Fitting a nanobody to a hydroxylase's beta strands

Beta strands pose a double chemical problem for a binder: their nonpolar side chains need a matching shape, while their free backbone groups need well-aligned hydrogen-bond partners. Here a 123-residue nanobody meets such a site on the Fe2OG dioxygenase domain of Tgr7_2199, a PKHD-type hydroxylase from Thioalkalivibrio sulfidiphilus. Every structure and binding outcome below comes from computation rather than experiment.

Target sequence: KLSGAFFARYLPGMQYGAHVDDPVMGPEGGRYRTDVSVTVFIGEPQSYEGGELVVETDFGEQQVKLPAGHAVIYPSSSLHRVSPVTGGERLVAVAWAES

Starting nanobody: QVQLQESGGGLVQAGGSLRLSCTTSGLTSDDVLLSWFRQAPGEEREFVGAIIVAVDNTDYADSVKGRFTISRDNAKNTFYLQMNSLKTEDTAVYYCAAFDFSEYGVLILPFYWGQGTQVTVSS

Folding the sequences together gives this model.
């Protein structure tokens, strides 16, 4: 079940530092669980520079920069970041789901 | 099985309008992203616009903002791309695509894609 979603655009100079997603999000009267994080890749990887999604897993750091029309799904408790975008525009959809 | 089929493509003069349709089957919830892409010969596929259905949130490529609009008819399992003020550079094969957020696991999942419909904008 999808609990939150939006489009995100990264322009040159933008990044997102290492973090985990909150296990519960939303305002006091509309809270929802965030068991699973989803990144849906919309822009082609060759259309922007940098902007890799970097996820820490039990097997080490995984860099993810997928072709348009693909998504990666990972636990919201995983430490992750987005490398700086240095050219072009990184467009993704970001979503959270209860497992 | 999720299946998507585009229709409504054709030849149109610059400045004109055209509405594309994408009929869907096999999508069982509103936890989906529905999208349009296009590809001109010799070019990479380009994002046109998308809607995240459950939250009714849309986004469009800068090149089409203000000219193209996505809408849906849930009774017909169809979503649309209304294209106004068409330009010759809008000439492309248009594809509809869907991503189902309800699919499970920690893994990489592709979109479901239609087969495409040709739009040709003449000067």
């Amino acid at each position: 079940k999808l609990s939150g979603a939006f489009f995100a655009r990264y322009l040159p100079g933008m990044q997102y530092g290492a973090h985990v997603d909150d296990p519960v999000m939303g305002p006091e009267g509309g809270r929802y669980r965030t068991d699973v994080s989803v990144t849906v890749f919309i822009g082609e990887p060759q259309s922007y520079e940098g902007g890799e999604l970097v996820v820490e897993t039990d097997f080490g750091e995984q860099q993810v920069k997928l072709p348009a029309g693909h998504a990666v799904i990972y636990p919201s408790s995983s430490l992750h970041r987005v490398s700086p975008v240095t050219g072009g525009e990184r467009l993704v959809a970001v979503a959270w789901a209860e497992s | 099985q999720v299946q998507l089929q585009e229709s409504g493509g054709g030849l149109v003069q610059a400045g004109g309008s055209l509405r594309l349709s994408c009929t869907t089957s096999g999508l069982t919830s509103d936890d989906v992203l529905l999208s349009w892409f296009r590809q001109a010969p010799g070019e990479e596929r380009e994002f046109v616009g998308a809607i995240i259905v459950a939250v009714d949130n849309t986004d469009y490529a800068d090149s089409v903002k203000g000219r193209f609009t996505i809408s849906r008819d849930n009774a017909k399992n169809t979503f649309y791309l209304q294209m106004n003020s068409l330009k010759t550079e809008d000439t492309a094969v248009y594809y509809c695509a869907a991503f189902d957020f309800s699919e499970y696991g920690v893994l990489i999942l592709p979109f479901y894609w239609g087969q495409g419909t040709q739009v040709t904008v003449s000067s």

Numbering is sequential along each chain and follows no antibody scheme. Initially, the binder's CDR3 loop pairs with the backbone of target G69, A71 and I73, while CDR1 and CDR2 converge on target F7. Each mutant is made from the best binder so far, the incumbent, and compared with it.

1. Problem: Binder F99 in CDR3 rests against target V38, V40 and A71, and binder I108 against target L66. What happens to binding with F99L+I108F? Solution: Predicted binding weakens, so the starting design remains the incumbent. L99 keeps only target V40, F108 still meets target L66, and binder F101 loses target A95. The smaller leucine may underfill this nonpolar patch, but neither edit is tested alone.

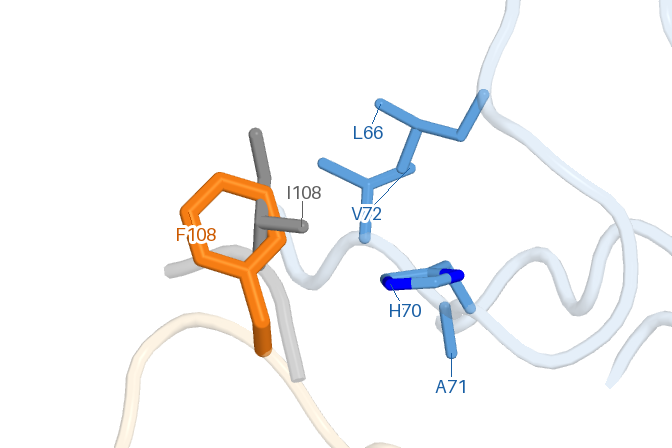
I108F near target L66, H70, A71 and V72, with the old side chain gray, the new one orange and target residues blue. These views use one predicted model apiece and draw its polar contacts as dashes; some don't hold up in repeat predictions, and the text doesn't count them.

2. Problem: Binder D59 in CDR2 touches target F7 and forms a salt bridge with target R9, while binder F99 covers target V38, V40 and A71. Is D59N+F99D likely to make the binder stickier? Solution: No, it is predicted to be far less sticky and is discarded. No reliable bound structure emerges. Removing a charge partner and placing a carboxylate among nonpolar groups could both be costly.

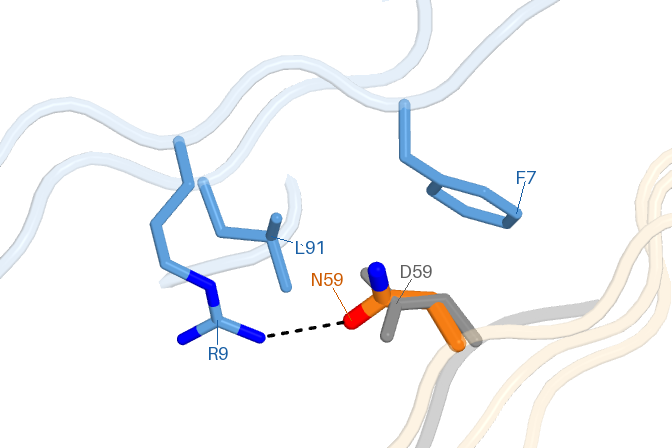
D59N beside target F7, R9 and L91.

3. Problem: Binder Y104 in CDR3 has no consistent contact with the target. Is Y104R worth synthesizing for tighter binding? Solution: Likely yes: predicted binding improves, and this mutant becomes the incumbent. R104 hydrogen-bonds to the backbone of target E98. Arginine's long, flexible side chain probably brings a donor to an acceptor that tyrosine does not engage.

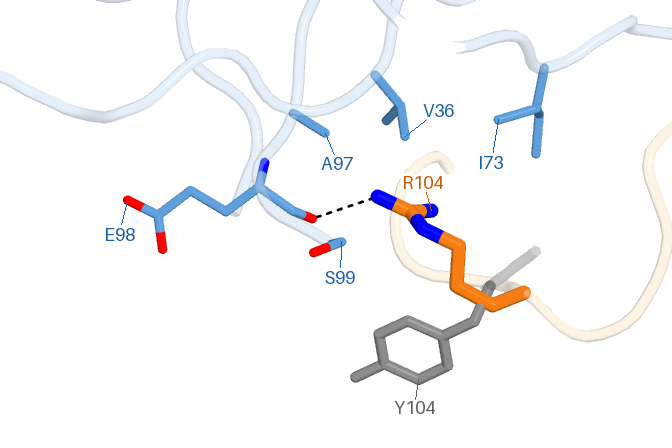
Y104R with target V36, I73, A97, E98 and S99.

4. Problem: Binder I51 in CDR2 grazes target F7. Binder F111 in CDR3 lies against target V40, G69 and H70, with a backbone hydrogen bond to G69. Does binding go down after I51V+F111L? Solution: Yes, it is predicted to fall, and the incumbent stays. V51 remains peripheral, while L111 keeps the hydrogen bond but loses target V40. Elsewhere, binder L33 gains target V40, binder L107 gains target V72 and Y74, and binder E44 stops packing against target Q46. Losing the ring is a plausible cause, though the paired edits leave this uncertain.

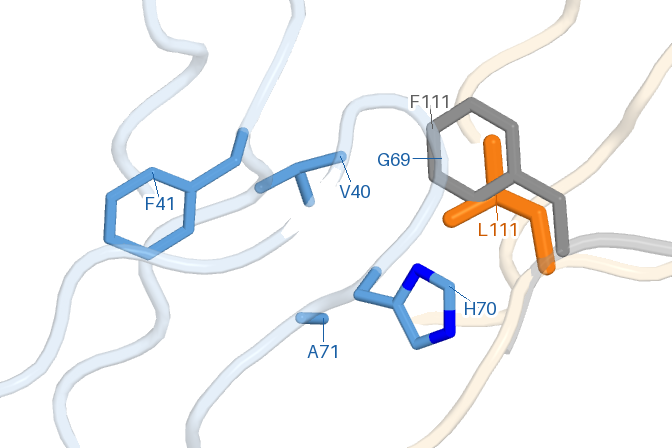
F111L among target V40, F41, G69, H70 and A71.

5. Problem: Binder L33 in CDR1 leans on target F7. How would you characterise the effect of L33R? Solution: Predicted binding is severely impaired, and leucine is kept. The mutant cannot be placed on the target with confidence. Arginine probably brings too much length and an unpaired charge into nonpolar surroundings.

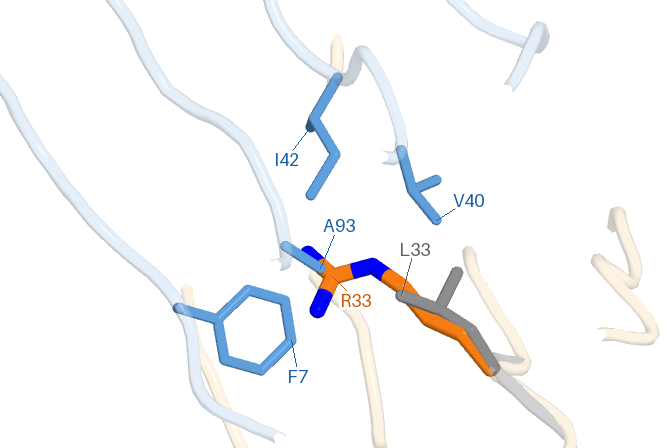
L33R laid onto the earlier design's pose, with target F7, V40, I42 and A93.

6. Problem: Binder L109 in CDR3 pairs its backbone with target A71 and touches target I73. What happens if we choose L109I? Solution: Computed binding improves, so L109I joins Y104R in the incumbent. I109 keeps the same partners, and binder E44 loses its packing against target Q46, so the contacts do not explain the gain. One possibility is that beta-branched isoleucine favors the extended shape needed for strand pairing.

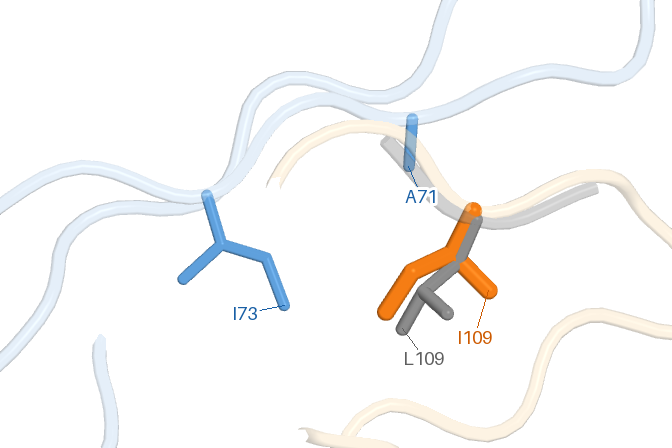
L109I next to target A71 and I73.

7. Problem: Binder F111 sits against target V40, G69 and H70. Is F111Y likely to make the binder stickier? Solution: No, it is predicted to be much less sticky, and phenylalanine stays. Y111 retains target V40 and G69, including the backbone bond, but loses target H70, while binder L33 gains target V40. These modest shifts hardly account for so large a drop. The added hydroxyl may lack room or a hydrogen-bond partner.

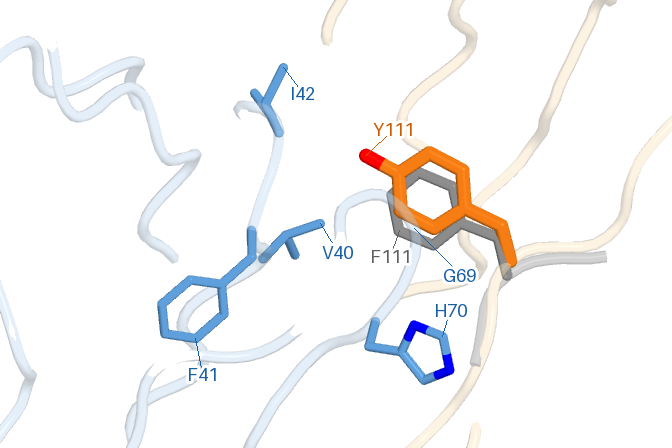
F111Y with target V40, F41, I42, G69 and H70.

8. Problem: Binder R104 hydrogen-bonds to the backbone of target E98. Is R104W worth making for tighter binding? Solution: No, it is expected to bind far worse, so arginine remains. W104 trades that bond for contact with target V36, I73 and A97, and binder E44 again packs against target Q46. Extra nonpolar contact apparently cannot replace arginine's polar interaction at this spot.

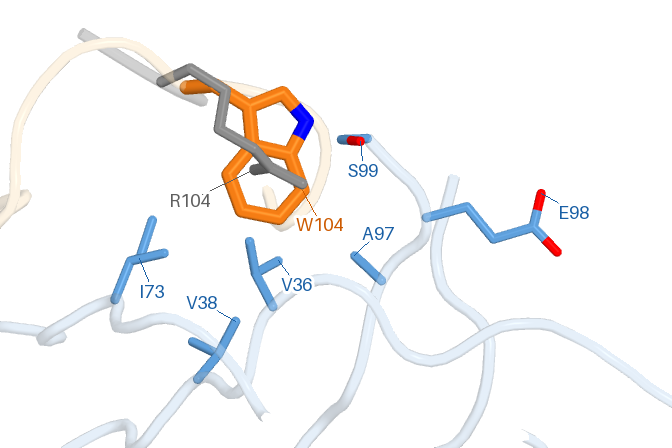
R104W near target V36, V38, I73, A97 and E98.

9. Problem: Binder A50 in CDR2 nestles against target F7. Does binding decline after A50Y? Solution: Yes, predicted binding drops sharply, and the incumbent stands. There is no trustworthy complex from which to read new contacts. Since alanine's methyl group already reaches the target, a tyrosine ring probably has too little space.

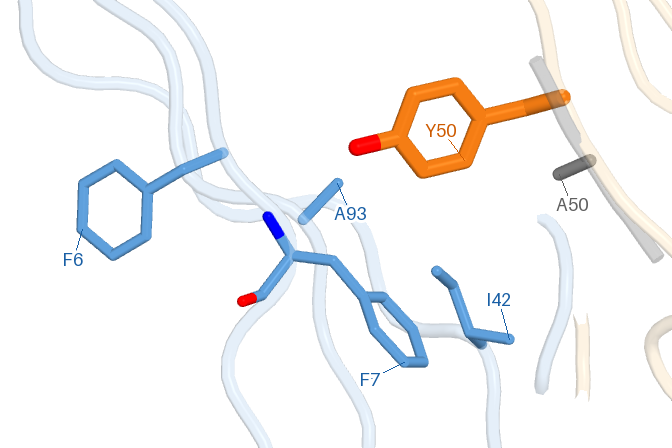
A50Y beside target F6, F7, I42 and A93.

10. Problem: Binder G105 and V106 in CDR3 make no lasting contact with the target. How would you describe the outcome of G105S+V106G? Solution: Predicted binding is improved, and both edits enter the incumbent. S105 still has no steady partner, and G106 only brushes target I73, so direct contacts explain little. Moving the flexible glycine along by one position may ease the loop's turn, although neither edit can be credited separately.

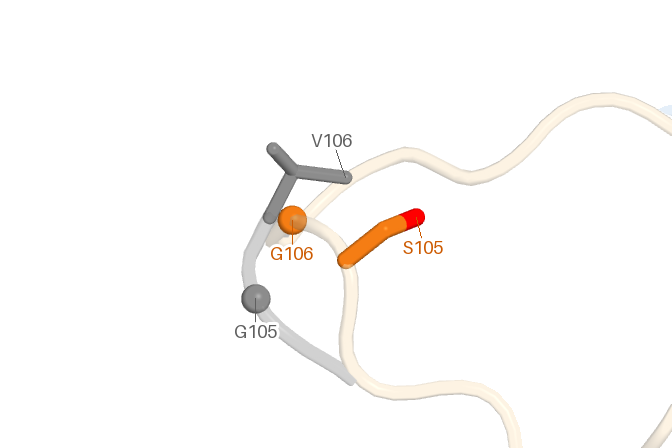
G105S+V106G, with no target residue close enough to be drawn.

11. Problem: Binder I52 in CDR2 lies across target A5, F6 and F7. What does I52Y do to binding? Solution: Modelled binding gets weaker, and isoleucine is retained. Y52 keeps target A5 but exchanges target F6 and F7 for L2 and G4. Binder N57 picks up target F7, and binder F101 picks up target A5. The longer, flat side chain seems to fit this strand less well than compact isoleucine.

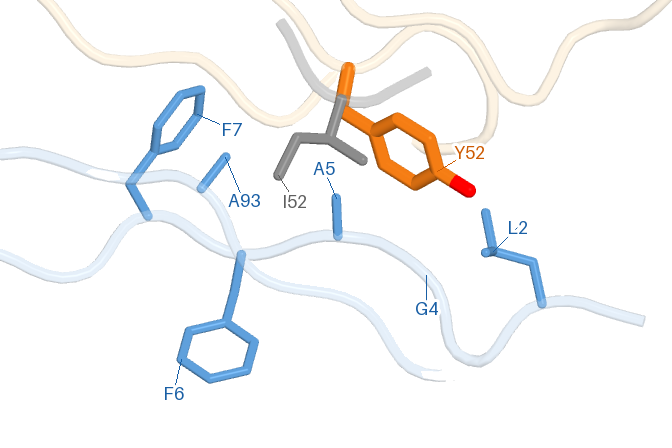
I52Y with target L2, G4, A5, F6 and F7.

12. Problem: Binder V55 in CDR2 skims target A5, while binder F111 contacts target V40, G69 and H70. Is V55A+F111T likely to give a stickier binder? Solution: No, it is predicted to be less sticky, and neither edit is kept. A55 remains marginal. T111 holds target G69, backbone bond included, but loses target V40 and H70. Binder L33, F37 and N57 gain target V40, A68 and F7, respectively. As in mutant 4, shrinking position 111 is the likelier cause, though again it is not isolated.

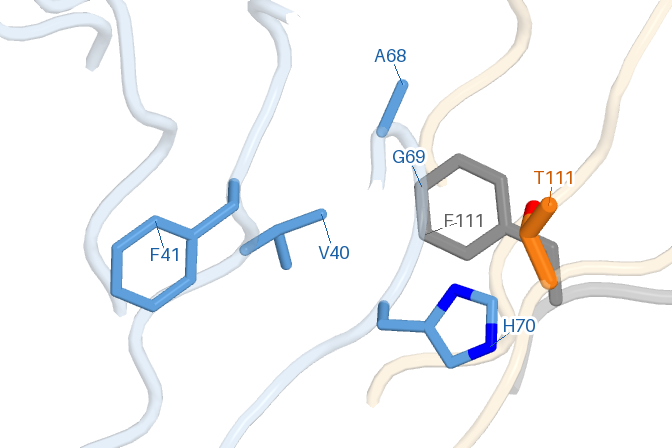
F111T among target V40, F41, A68, G69 and H70.

13. Problem: Binder F99 covers target V38, V40 and A71, and binder I108 meets target L66. Is F99I+I108V worth synthesizing for tighter binding? Solution: No, predicted binding is far worse, and the incumbent holds. I99 loses target V38. V108 keeps target L66 and adds target H70, which binder F111 gives up. Together with mutant 1, this suggests that position 99 needs phenylalanine's reach, but both mutants also alter position 108.

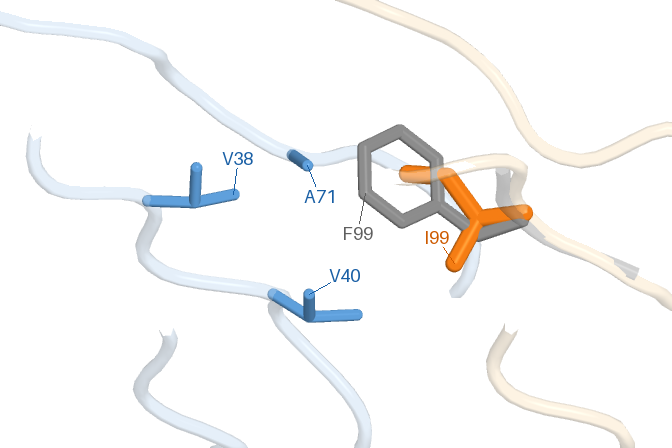
F99I against target V38, V40 and A71.

14. Problem: Binder A54 in CDR2 makes only glancing contact with target L2. Does binding go down after A54V? Solution: No, it is predicted to stay about level, and the edit is not carried forward. V54 likewise just grazes target L2, so its extra methyl groups probably bury little additional surface.

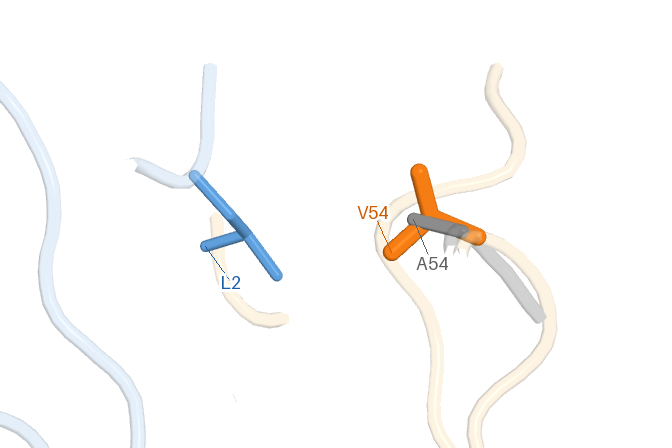
A54V near target L2.

15. Problem: Binder F101 in CDR3 sits among target L2, V38, V40 and A95. How would you characterise binding after F101V? Solution: It is greatly impaired in the prediction, so F101 stays. V101 reaches only target L2. Valine is also nonpolar, but appears too short to span the neighboring strands as the ring does.

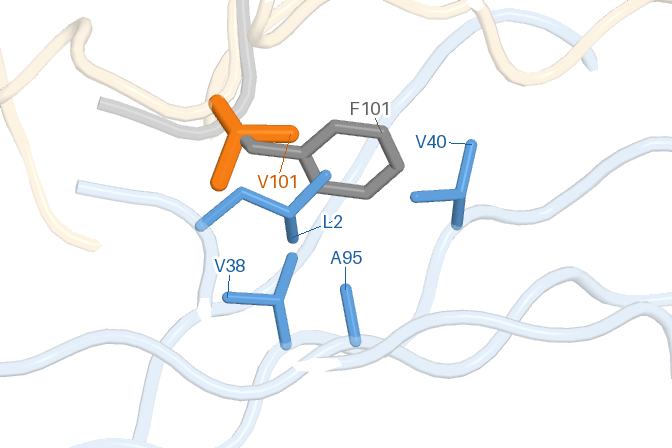
F101V with target L2, V38, V40 and A95.

16. Problem: Binder L107 in CDR3 shares a backbone hydrogen bond with target I73. What happens to binding with L107Q? Solution: Predicted binding is roughly unchanged, and the incumbent keeps leucine. Q107 preserves that bond, touches target V72 and hydrogen-bonds to target Q62. The new interactions may only repay the cost of stripping water from glutamine's amide.

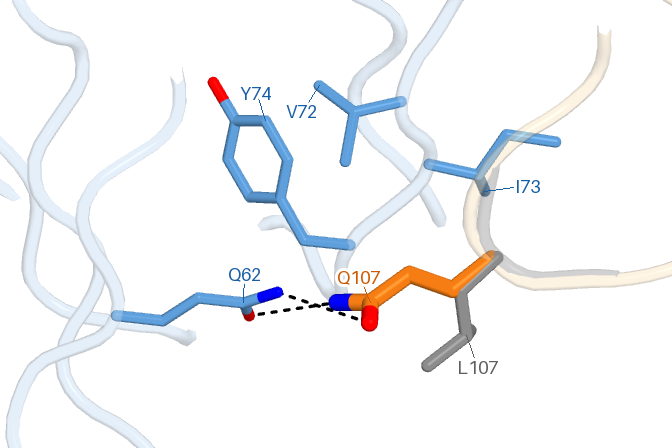
L107Q beside target Q62, V72, I73 and Y74.

17. Problem: Binder N57 in CDR2 lightly brushes target F6 and F7. Is N57S likely to make the binder stickier? Solution: No, computed binding is about the same, and asparagine stays. S57 retains only a faint contact with target F7, suggesting that neither side chain contributes much.

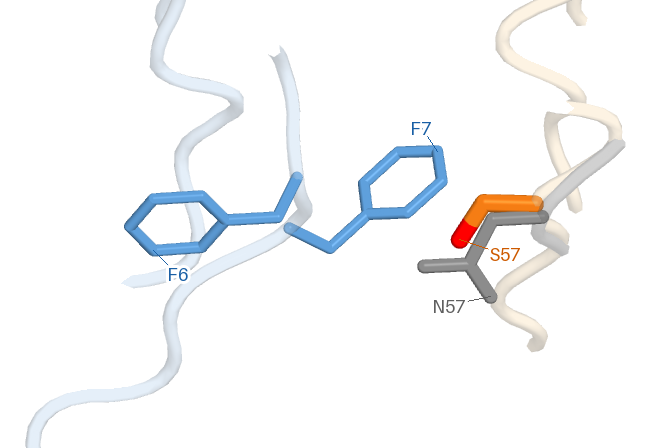
N57S near target F6 and F7.

The best design overall is mutant 10, which carries Y104R+G105S+V106G+L109I. It is predicted to bind far better than the starting nanobody, and its interface is modelled with confidence.

Final nanobody: QVQLQESGGGLVQAGGSLRLSCTTSGLTSDDVLLSWFRQAPGEEREFVGAIIVAVDNTDYADSVKGRFTISRDNAKNTFYLQMNSLKTEDTAVYYCAAFDFSERSGLIIPFYWGQGTQVTVSS

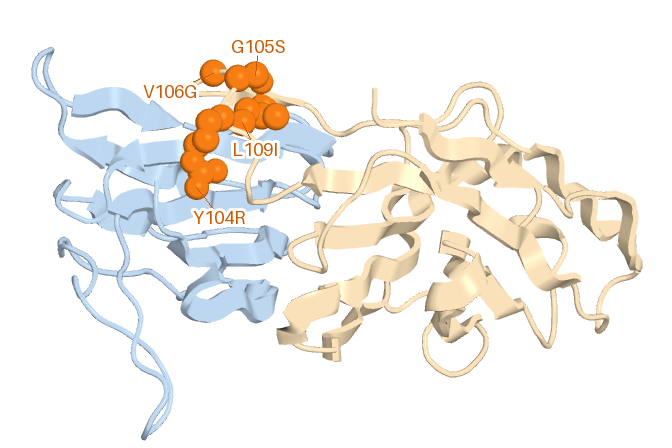
The whole final complex, with the target pale blue, the binder pale orange and side chains that differ from the start as orange spheres.

For this target, the predictions favor closely fitted nonpolar side chains alongside a paired strand. Binder positions 107, 109 and 111 supply backbone bonds to target I73, A71 and G69, with isoleucine preferred over leucine at 109. Binder F99, F101 and F111 cover the patch around target V40, and phenylalanine is favored at each, although the evidence at 99 comes only from combined edits. Around target F7, the preferred binder residues are nonpolar L33, small A50 and compact I52. The salt bridge from binder D59 to target R9 seems sensible to keep, though it is never tested alone.

At the edge of the site, the predictions favor arginine at binder position 104, reaching the backbone of target E98, followed by binder S105 and G106 as a pair. Binder positions 54, 57 and 107 tolerate the edits tried without clear benefit. The predictions argue against putting charge into the nonpolar patches, shrinking the contacting phenylalanines, introducing tyrosine at binder positions 50, 52 or 111, and replacing R104 with tryptophan.